# Side-chain recognition between a minibinder and a DUF4595 protein

The target is a DUF4595 domain-containing protein from Capnocytophaga.

Target sequence: MKKLLLLAAAALTLVACKKDNDETPPGPCIEPASPYIVGFDYPKTIVSEENGSTSTITYTVTDLLLRTVTLQNTQKGLKTFTFTYDNNKYLTEVKEEKAGTVPTILKLSYNKKKQVERTLMSQYGGVFTSTFSYDTDDRVAKLVFEGAGTVATTQYEYVNNTVIATKVEVRDNGGGTFTNTNTYTFDDNGNLLEDKSLGWTATYTYTTGLNYNAHPAFKIIAPEVGSISPVEMSINYDRRFRYVAQKNFPNKAGVAEYGYNNVNKPTQIVIKSVAGTATQTLTY

Starting minibinder sequence: MKKKKPVLRIFFKNGDILYTPLDKNDPATAELLSKPILDSEDVLAFARDDRDADDVFYFEFAELEV

Structure prediction before any mutation:
Amino acid sequence: MKKLLLLAAAALTLVACKKDNDETPPGPCIEPASPYIVGFDYPKTIVSEENGSTSTITYTVTDLLLRTVTLQNTQKGLKTFTFTYDNNKYLTEVKEEKAGTVPTILKLSYNKKKQVERTLMSQYGGVFTSTFSYDTDDRVAKLVFEGAGTVATTQYEYVNNTVIATKVEVRDNGGGTFTNTNTYTFDDNGNLLEDKSLGWTATYTYTTGLNYNAHPAFKIIAPEVGSISPVEMSINYDRRFRYVAQKNFPNKAGVAEYGYNNVNKPTQIVIKSVAGTATQTLTY
Amino acid sequence: MKKKKPVLRIFFKNGDILYTPLDKNDPATAELLSKPILDSEDVLAFARDDRDADDVFYFEFAELEV
Repeated sequence: MKKLLLLAAAALTLVACKKDNDETPPGPCIEPASPYIVGFDYPKTIVSEENGSTSTITYTVTDLLLRTVTLQNTQKGLKTFTFTYDNNKYLTEVKEEKAGTVPTILKLSYNKKKQVERTLMSQYGGVFTSTFSYDTDDRVAKLVFEGAGTVATTQYEYVNNTVIATKVEVRDNGGGTFTNTNTYTFDDNGNLLEDKSLGWTATYTYTTGLNYNAHPAFKIIAPEVGSISPVEMSINYDRRFRYVAQKNFPNKAGVAEYGYNNVNKPTQIVIKSVAGTATQTLTY
Repeated sequence: MKKKKPVLRIFFKNGDILYTPLDKNDPATAELLSKPILDSEDVLAFARDDRDADDVFYFEFAELEV
């Protein structure tokens, strides 16, 4: 059985400082590594050109932790994300800032198994809370979102390579009750192949390139969702199944063309559509 | 048994939420649902909302209990 919620659960095989064999001297004490440690080569900058607009994303990693991400757009200005960690290198805060606006701040807290248990987000003067519950396989079983007169409860069922997410949202003051069900199907590598919801079916394909956006810290602000969002961990957990944050780079319905360096990492992406051509240049 | 109406919900970064019925008899509904990938411009056009695509936070399909 494949675990589809890989990195949110902090895949801790606890090698505690204690051994169960009382007749054997303890081996070396090994603390589980934080899931937020960046132990791979990632693009330091991404420059996107589309219709006369230039966007530049810059990642700053210090002490193997993602510290800041800047998004500079020639028309929309600068947006900055700042990541804060505890002494065990677990992410505790993401702050999104843009000049002239109130910052969006996501705070994260963890249960005893080092899984995200609760988030608190402040955005546009509102406060939003998400509470996560896990099944015996350390997968998210339930998400309760509360804020702005809303309570939304999502339950997750895992069947082979399929995840069924069923949400019920109740809005106060007669705002209504909304339900939705998303059915996600994954391939054997854990890439999202299909998302079905209420008569809509989205289908996805992938290249062979390994996607840095699958990493827990990068996934939070994955670039295709814009300045996107600490919010995806707090409001709609299943948005983390998004094709842009899967193990392999997306093919964007077959219209994306990739250029690679000599270690098989993307350095150029060309996307052609009826709206024009968008080109991204990735620098490692 | 409670009646449920299918809707498209659009969530805006300022906290506004808009929902629009998915009328099975409207050709625009079938056109929207036929696309294998939807972006903010697609859903705003369907909802006949003139806000900037950059103001959209996310969208979802849901059933409104009536």

No experiment stands behind these structures or binding outcomes; all are computed predictions.

## The binder's strands against target F178 and W200

The first candidate, R9→Y/A62→W, is thought to leave the binder far less able to bind the target. In the parent, the best design so far, R9 on the first strand forms a salt bridge with target E169, and both R9 and the third-strand A62 rest against target F178. Tyrosine gives up the charge, and tryptophan may crowd a spot that suits a methyl group. The candidate has no reliable placement on the target, so both explanations are inferences.

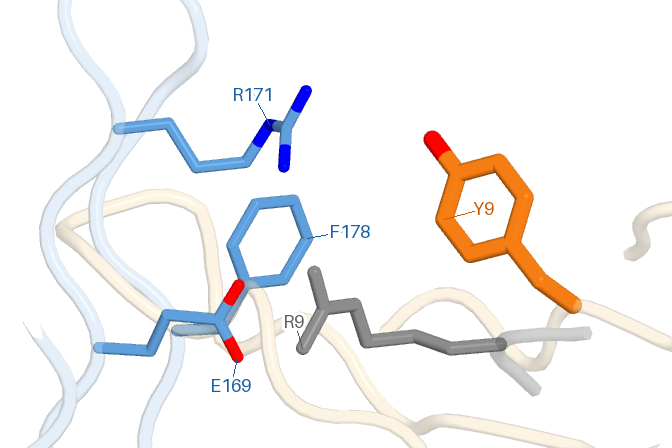
R9→Y is overlaid on the parent's pose near target E169, R171 and F178, with the old side chain gray, the new one orange and target residues blue. These views use one predicted model apiece and draw its polar contacts as dashes; the text counts only contacts that most of the models share.

F61→V/E65→H, both on the third strand, leaves the design a weaker binder in the prediction. V61 still meets target L198 and W200 and adds a backbone hydrogen bond to N180. H65 keeps the backbone pairing with target T177 and gains a hydrogen bond to T179. However, the binder shifts, and although new contacts form elsewhere, its K35 and L38 both let go of target W200. The added bonds apparently do not make up for what is surrendered.

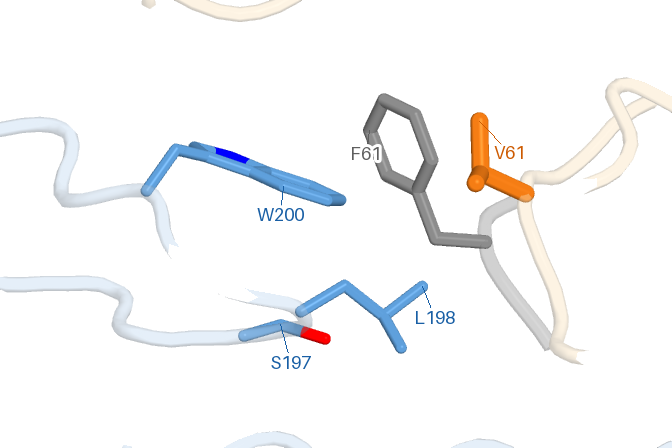
F61→V is shown with target S197, L198 and W200.

For L33→Y/F61→R, the model expects binding to fall sharply. Binder L33, on the first helix, normally joins F61 against target W200, with F61 also covering target L198. Arginine would bring a charge into this nonpolar cluster, and tyrosine a larger ring with a polar tip. Either could disturb the fit, and no dependable bound structure emerges to distinguish them.

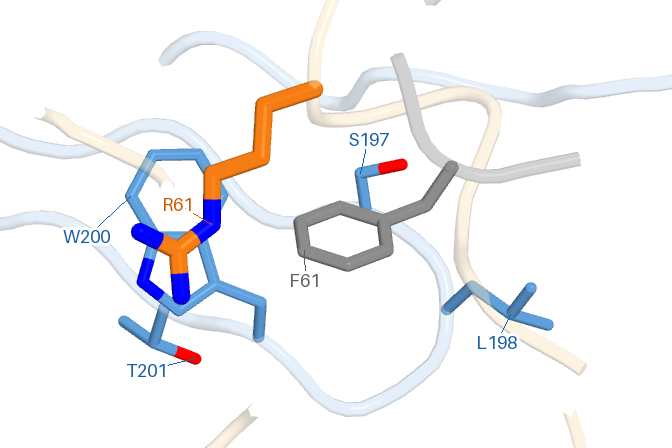
F61→R is overlaid on the parent's pose beside target S197, L198, W200 and T201.

As I read the prediction, R9→L/E63→G is a large loss for binding. Leucine cannot replace the salt bridge from binder R9 to target E169. Binder E63 pairs its backbone with target T179 and leans on L198; glycine removes the side chain and may make this stretch of strand too flexible to pair well. Where the candidate would sit is uncertain.

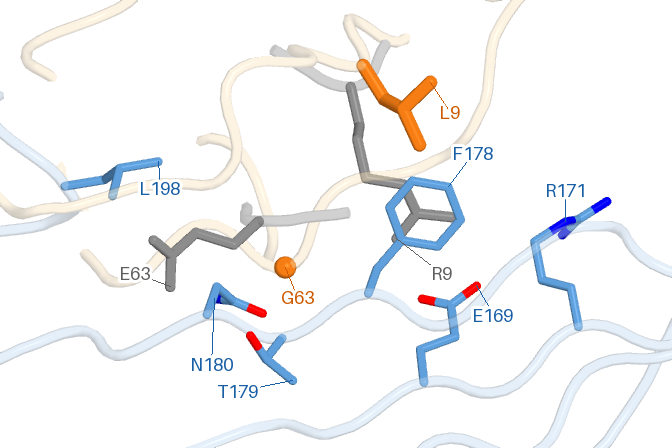
E63→G and R9→L are overlaid on the parent's pose with target E169, R171, F178, T179, N180 and L198.

## The loop after the first helix and the start of the third strand

The L38→P/F57→A variant is thought to be much less able to bind. Proline keeps the loop's contact with target W200, while position 57 trades a glancing contact with target I235 for equally faint ones with Q123, S229 and E232. Elsewhere, binder F61 loses target L198. Proline's constrained backbone may distort the surrounding packing, though this pair cannot assign the blame.

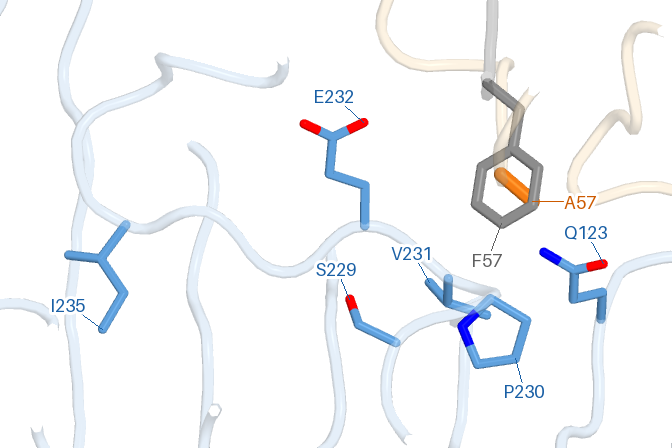
F57→A is shown with target Q123, S229, P230, V231, E232 and I235.

P36→N/Y58→G makes the design a stronger binder by prediction. Binder P36 only grazes target residues W200 to T203, whereas N36 forms a backbone-to-backbone hydrogen bond with T203. Asparagine has the backbone NH and the freedom that proline lacks, which may help the loop pair with the target strand. Meanwhile, G58 gives up the tyrosine's faint contacts with target K167, N236 and R239, and the binder repositions. Either substitution could contribute, and both pass into the new parent.

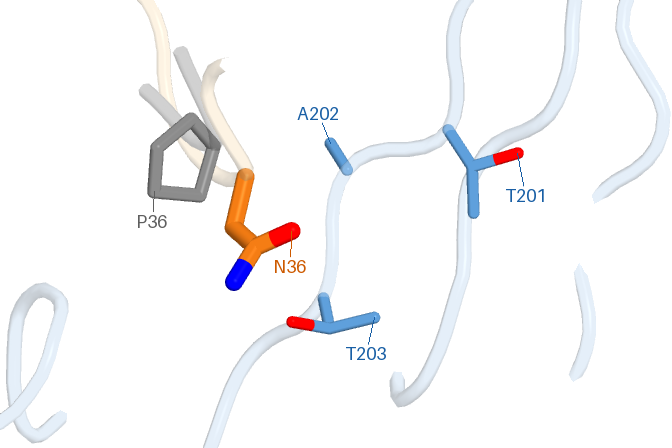
P36→N is shown with target T201, A202 and T203.

## The paired strand edge and its charged neighbours

For E63→R/E65→L, binding is expected to drop steeply. The parent's two glutamates pair through their backbones with target T179 and T177, respectively. Such bonds could in principle survive a change of side chain, yet the candidate finds no convincing position. Reversing one negative charge and removing another may be unfavorable near a target face bearing K167 and R171.

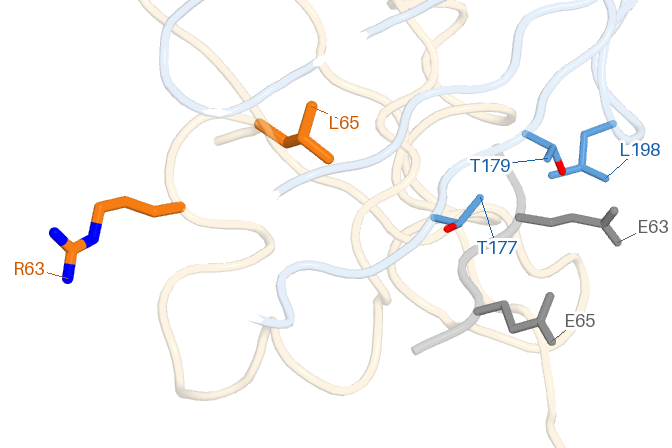
E63→R and E65→L are overlaid on the parent's pose with target T177, T179 and L198.

I take E60→L/E65→V to be a large predicted loss for binding. Binder E60 forms a salt bridge with target K167, despite lying near the like-charged E169, and leucine cannot keep that bridge. Valine removes another negative charge where the binder pairs with target T177. With no trustworthy complex to inspect, lost electrostatic attraction is only a plausible explanation.

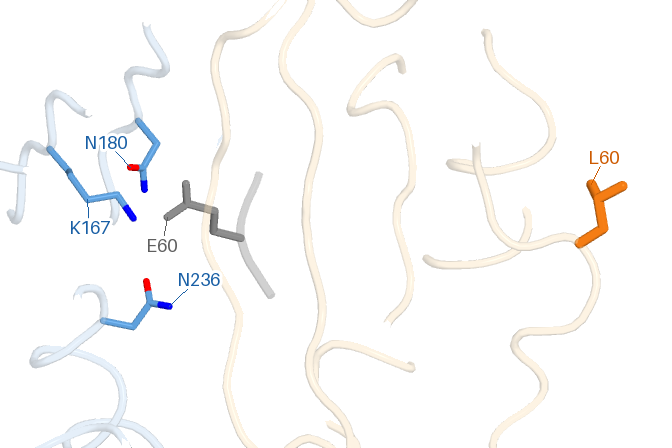
E60→L is overlaid on the parent's pose near target K167, N180 and N236.

R9→W/F57→V is thought to leave the binder far less able to engage its target. Binder F57 only brushes target S234, I235 and R239, so suspicion falls more on position 9. Tryptophan might cover target F178 and relieve repulsion from K167 and R171, but it cannot form the salt bridge with E169. As with the other replacements of R9, each also paired with a second substitution, the binding geometry is unresolved.

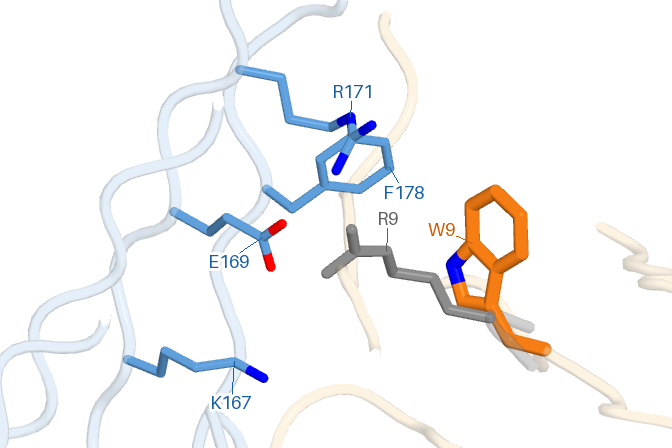
R9→W is overlaid on the parent's pose with target K167, E169, R171 and F178.

## The loop after the first strand and binder positions 57 and 58

K13→Y/F57→S yields what is predicted to be a stronger binder. In the parent, loop residue K13 makes a backbone hydrogen bond to target Q123 but sits near the like-charged K79. Y13 instead lies against target V225 and S227, plausibly exchanging repulsion for useful packing. S57 makes no lasting target contact, which suggests that the phenylalanine is dispensable. Neither effect is isolated, and both substitutions are carried forward.

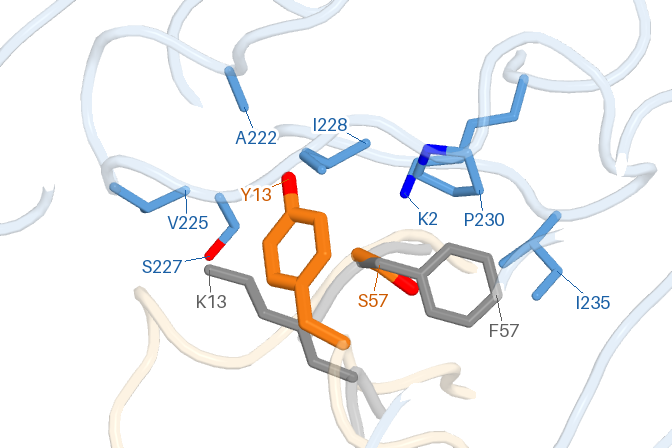
K13→Y and F57→S are shown with target K2, A222, V225, S227, I228, P230 and I235.

For S57→L/G58→W, the model expects binding to fall. Neither parent residue holds a steady contact, whereas L57 skims target R239 and W58 presses against N236 and R239. The binder moves, its E65 settling against target T177 while its A62 leaves target F178. Bulk at the start of this strand may gain local contacts at the expense of the fit farther along.

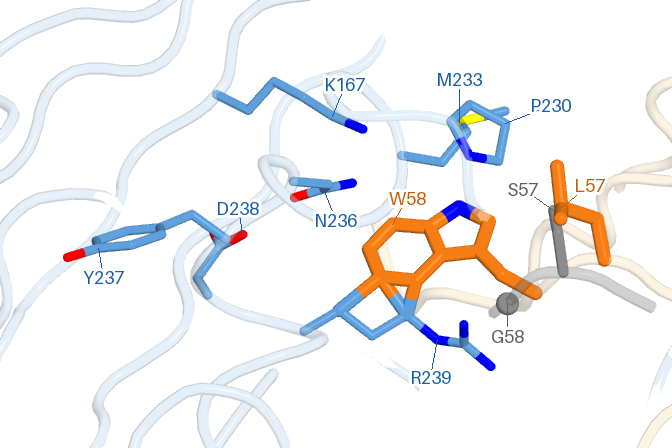
G58→W and S57→L are shown with target K167, P230, M233, N236, Y237, D238 and R239.

## Around target G175 to T179 and L198 to W200

On my reading, P6→K/L64→Y is a predicted non-event for binding. On the binder's first strand, K6 meets target L198 more fully than proline does. Y64 preserves leucine's packing against target G176 and F178 and adds a hydrogen bond to the backbone of G175. That bond may do little more than replace one with water. The parent is kept.

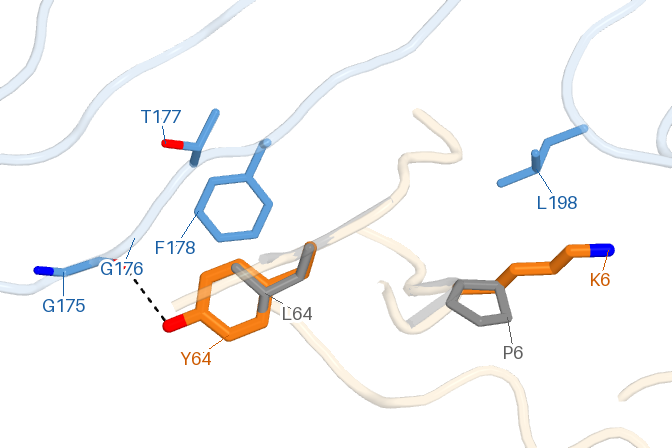
L64→Y and P6→K are shown with target G175, G176, T177, F178 and L198.

The L38→P/L64→Y variant is expected to be far less able to bind. Y64 repeats its contacts from the preceding candidate, and P38 still touches target W200. However, binder N36 loses its backbone-to-backbone bond with target T203 and forms other hydrogen bonds to that residue instead. Because Y64 appears tolerated and both candidates carrying P38 fare badly, a loop strained by proline is the likelier cause.

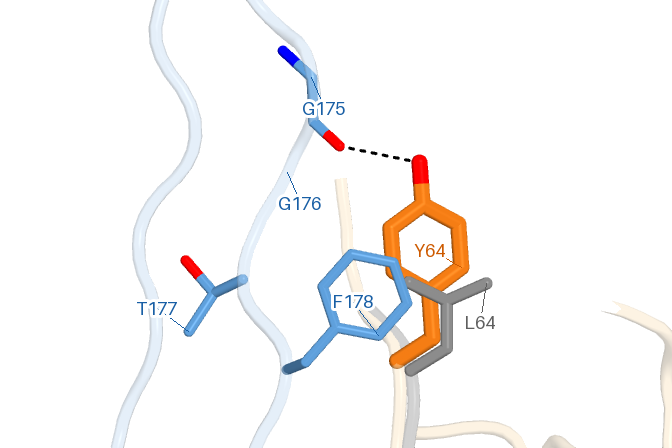
L64→Y is shown with target G175, G176, T177 and F178.

P6→Y/E65→V leaves a much weaker binder in the model. Y6 lies against target L198, which proline only grazes, and V65 retains the backbone pairing with target T177. The binder shifts, however, and its E63 loses contact with target L198. Tyrosine may compete for that surface, or the missing charge at position 65 may matter; the contacts alone do not explain so large a decline.

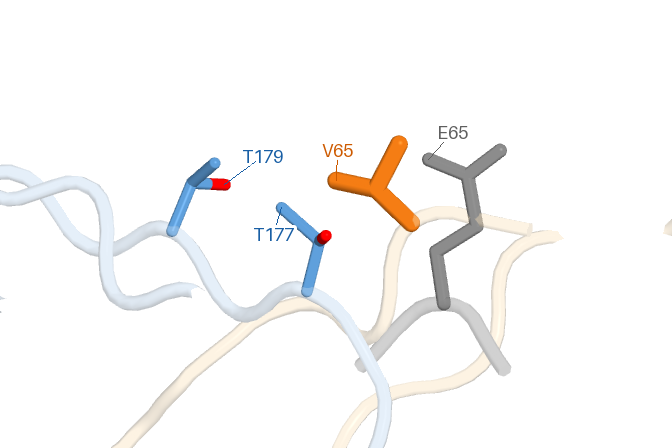
E65→V is shown with target T177 and T179.

## The interface as a whole

The best design carries K13→Y/P36→N/F57→S/Y58→G. It is predicted to bind far better than the starting minibinder, and its interface is modelled with confidence.

Final sequence: MKKKKPVLRIFFYNGDILYTPLDKNDPATAELLSKNILDSEDVLAFARDDRDADDVSGFEFAELEV

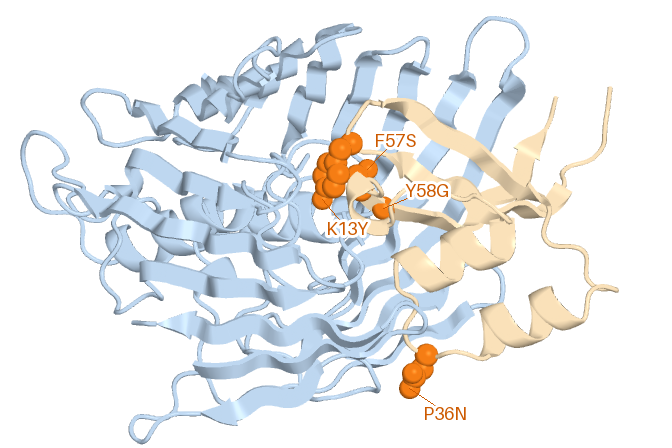
The final complex shows the target in pale blue and the binder in pale orange, with side chains that differ from the start as orange spheres.

The predictions favor a binder that covers two aromatic residues of the target with largely nonpolar surfaces. Binder V7, Y19, A62 and L64 join R9 around target F178, while binder L33, L38, F59 and F61 surround target W200. They also favor backbone pairing, from binder E63 and E65 to target T179 and T177, and from binder N36 to target T203.

Around that core, the preferred design keeps R9 opposite target E169, E60 opposite target K167, and D52 and D54 opposite target K76. It places an uncharged aromatic residue at position 13 and small residues at 57 and 58, while position 64 appears to accept leucine or tyrosine.

The predictions discourage proline at binder position 38, added bulk at 62 or at 57 and 58 together, and replacement of R9, L33, E60, F61, E63 or E65. Because the substitutions come in pairs, the warnings that recur with different partners carry the most weight. Extra contacts are favored only where the existing packing and backbone pairing largely survive.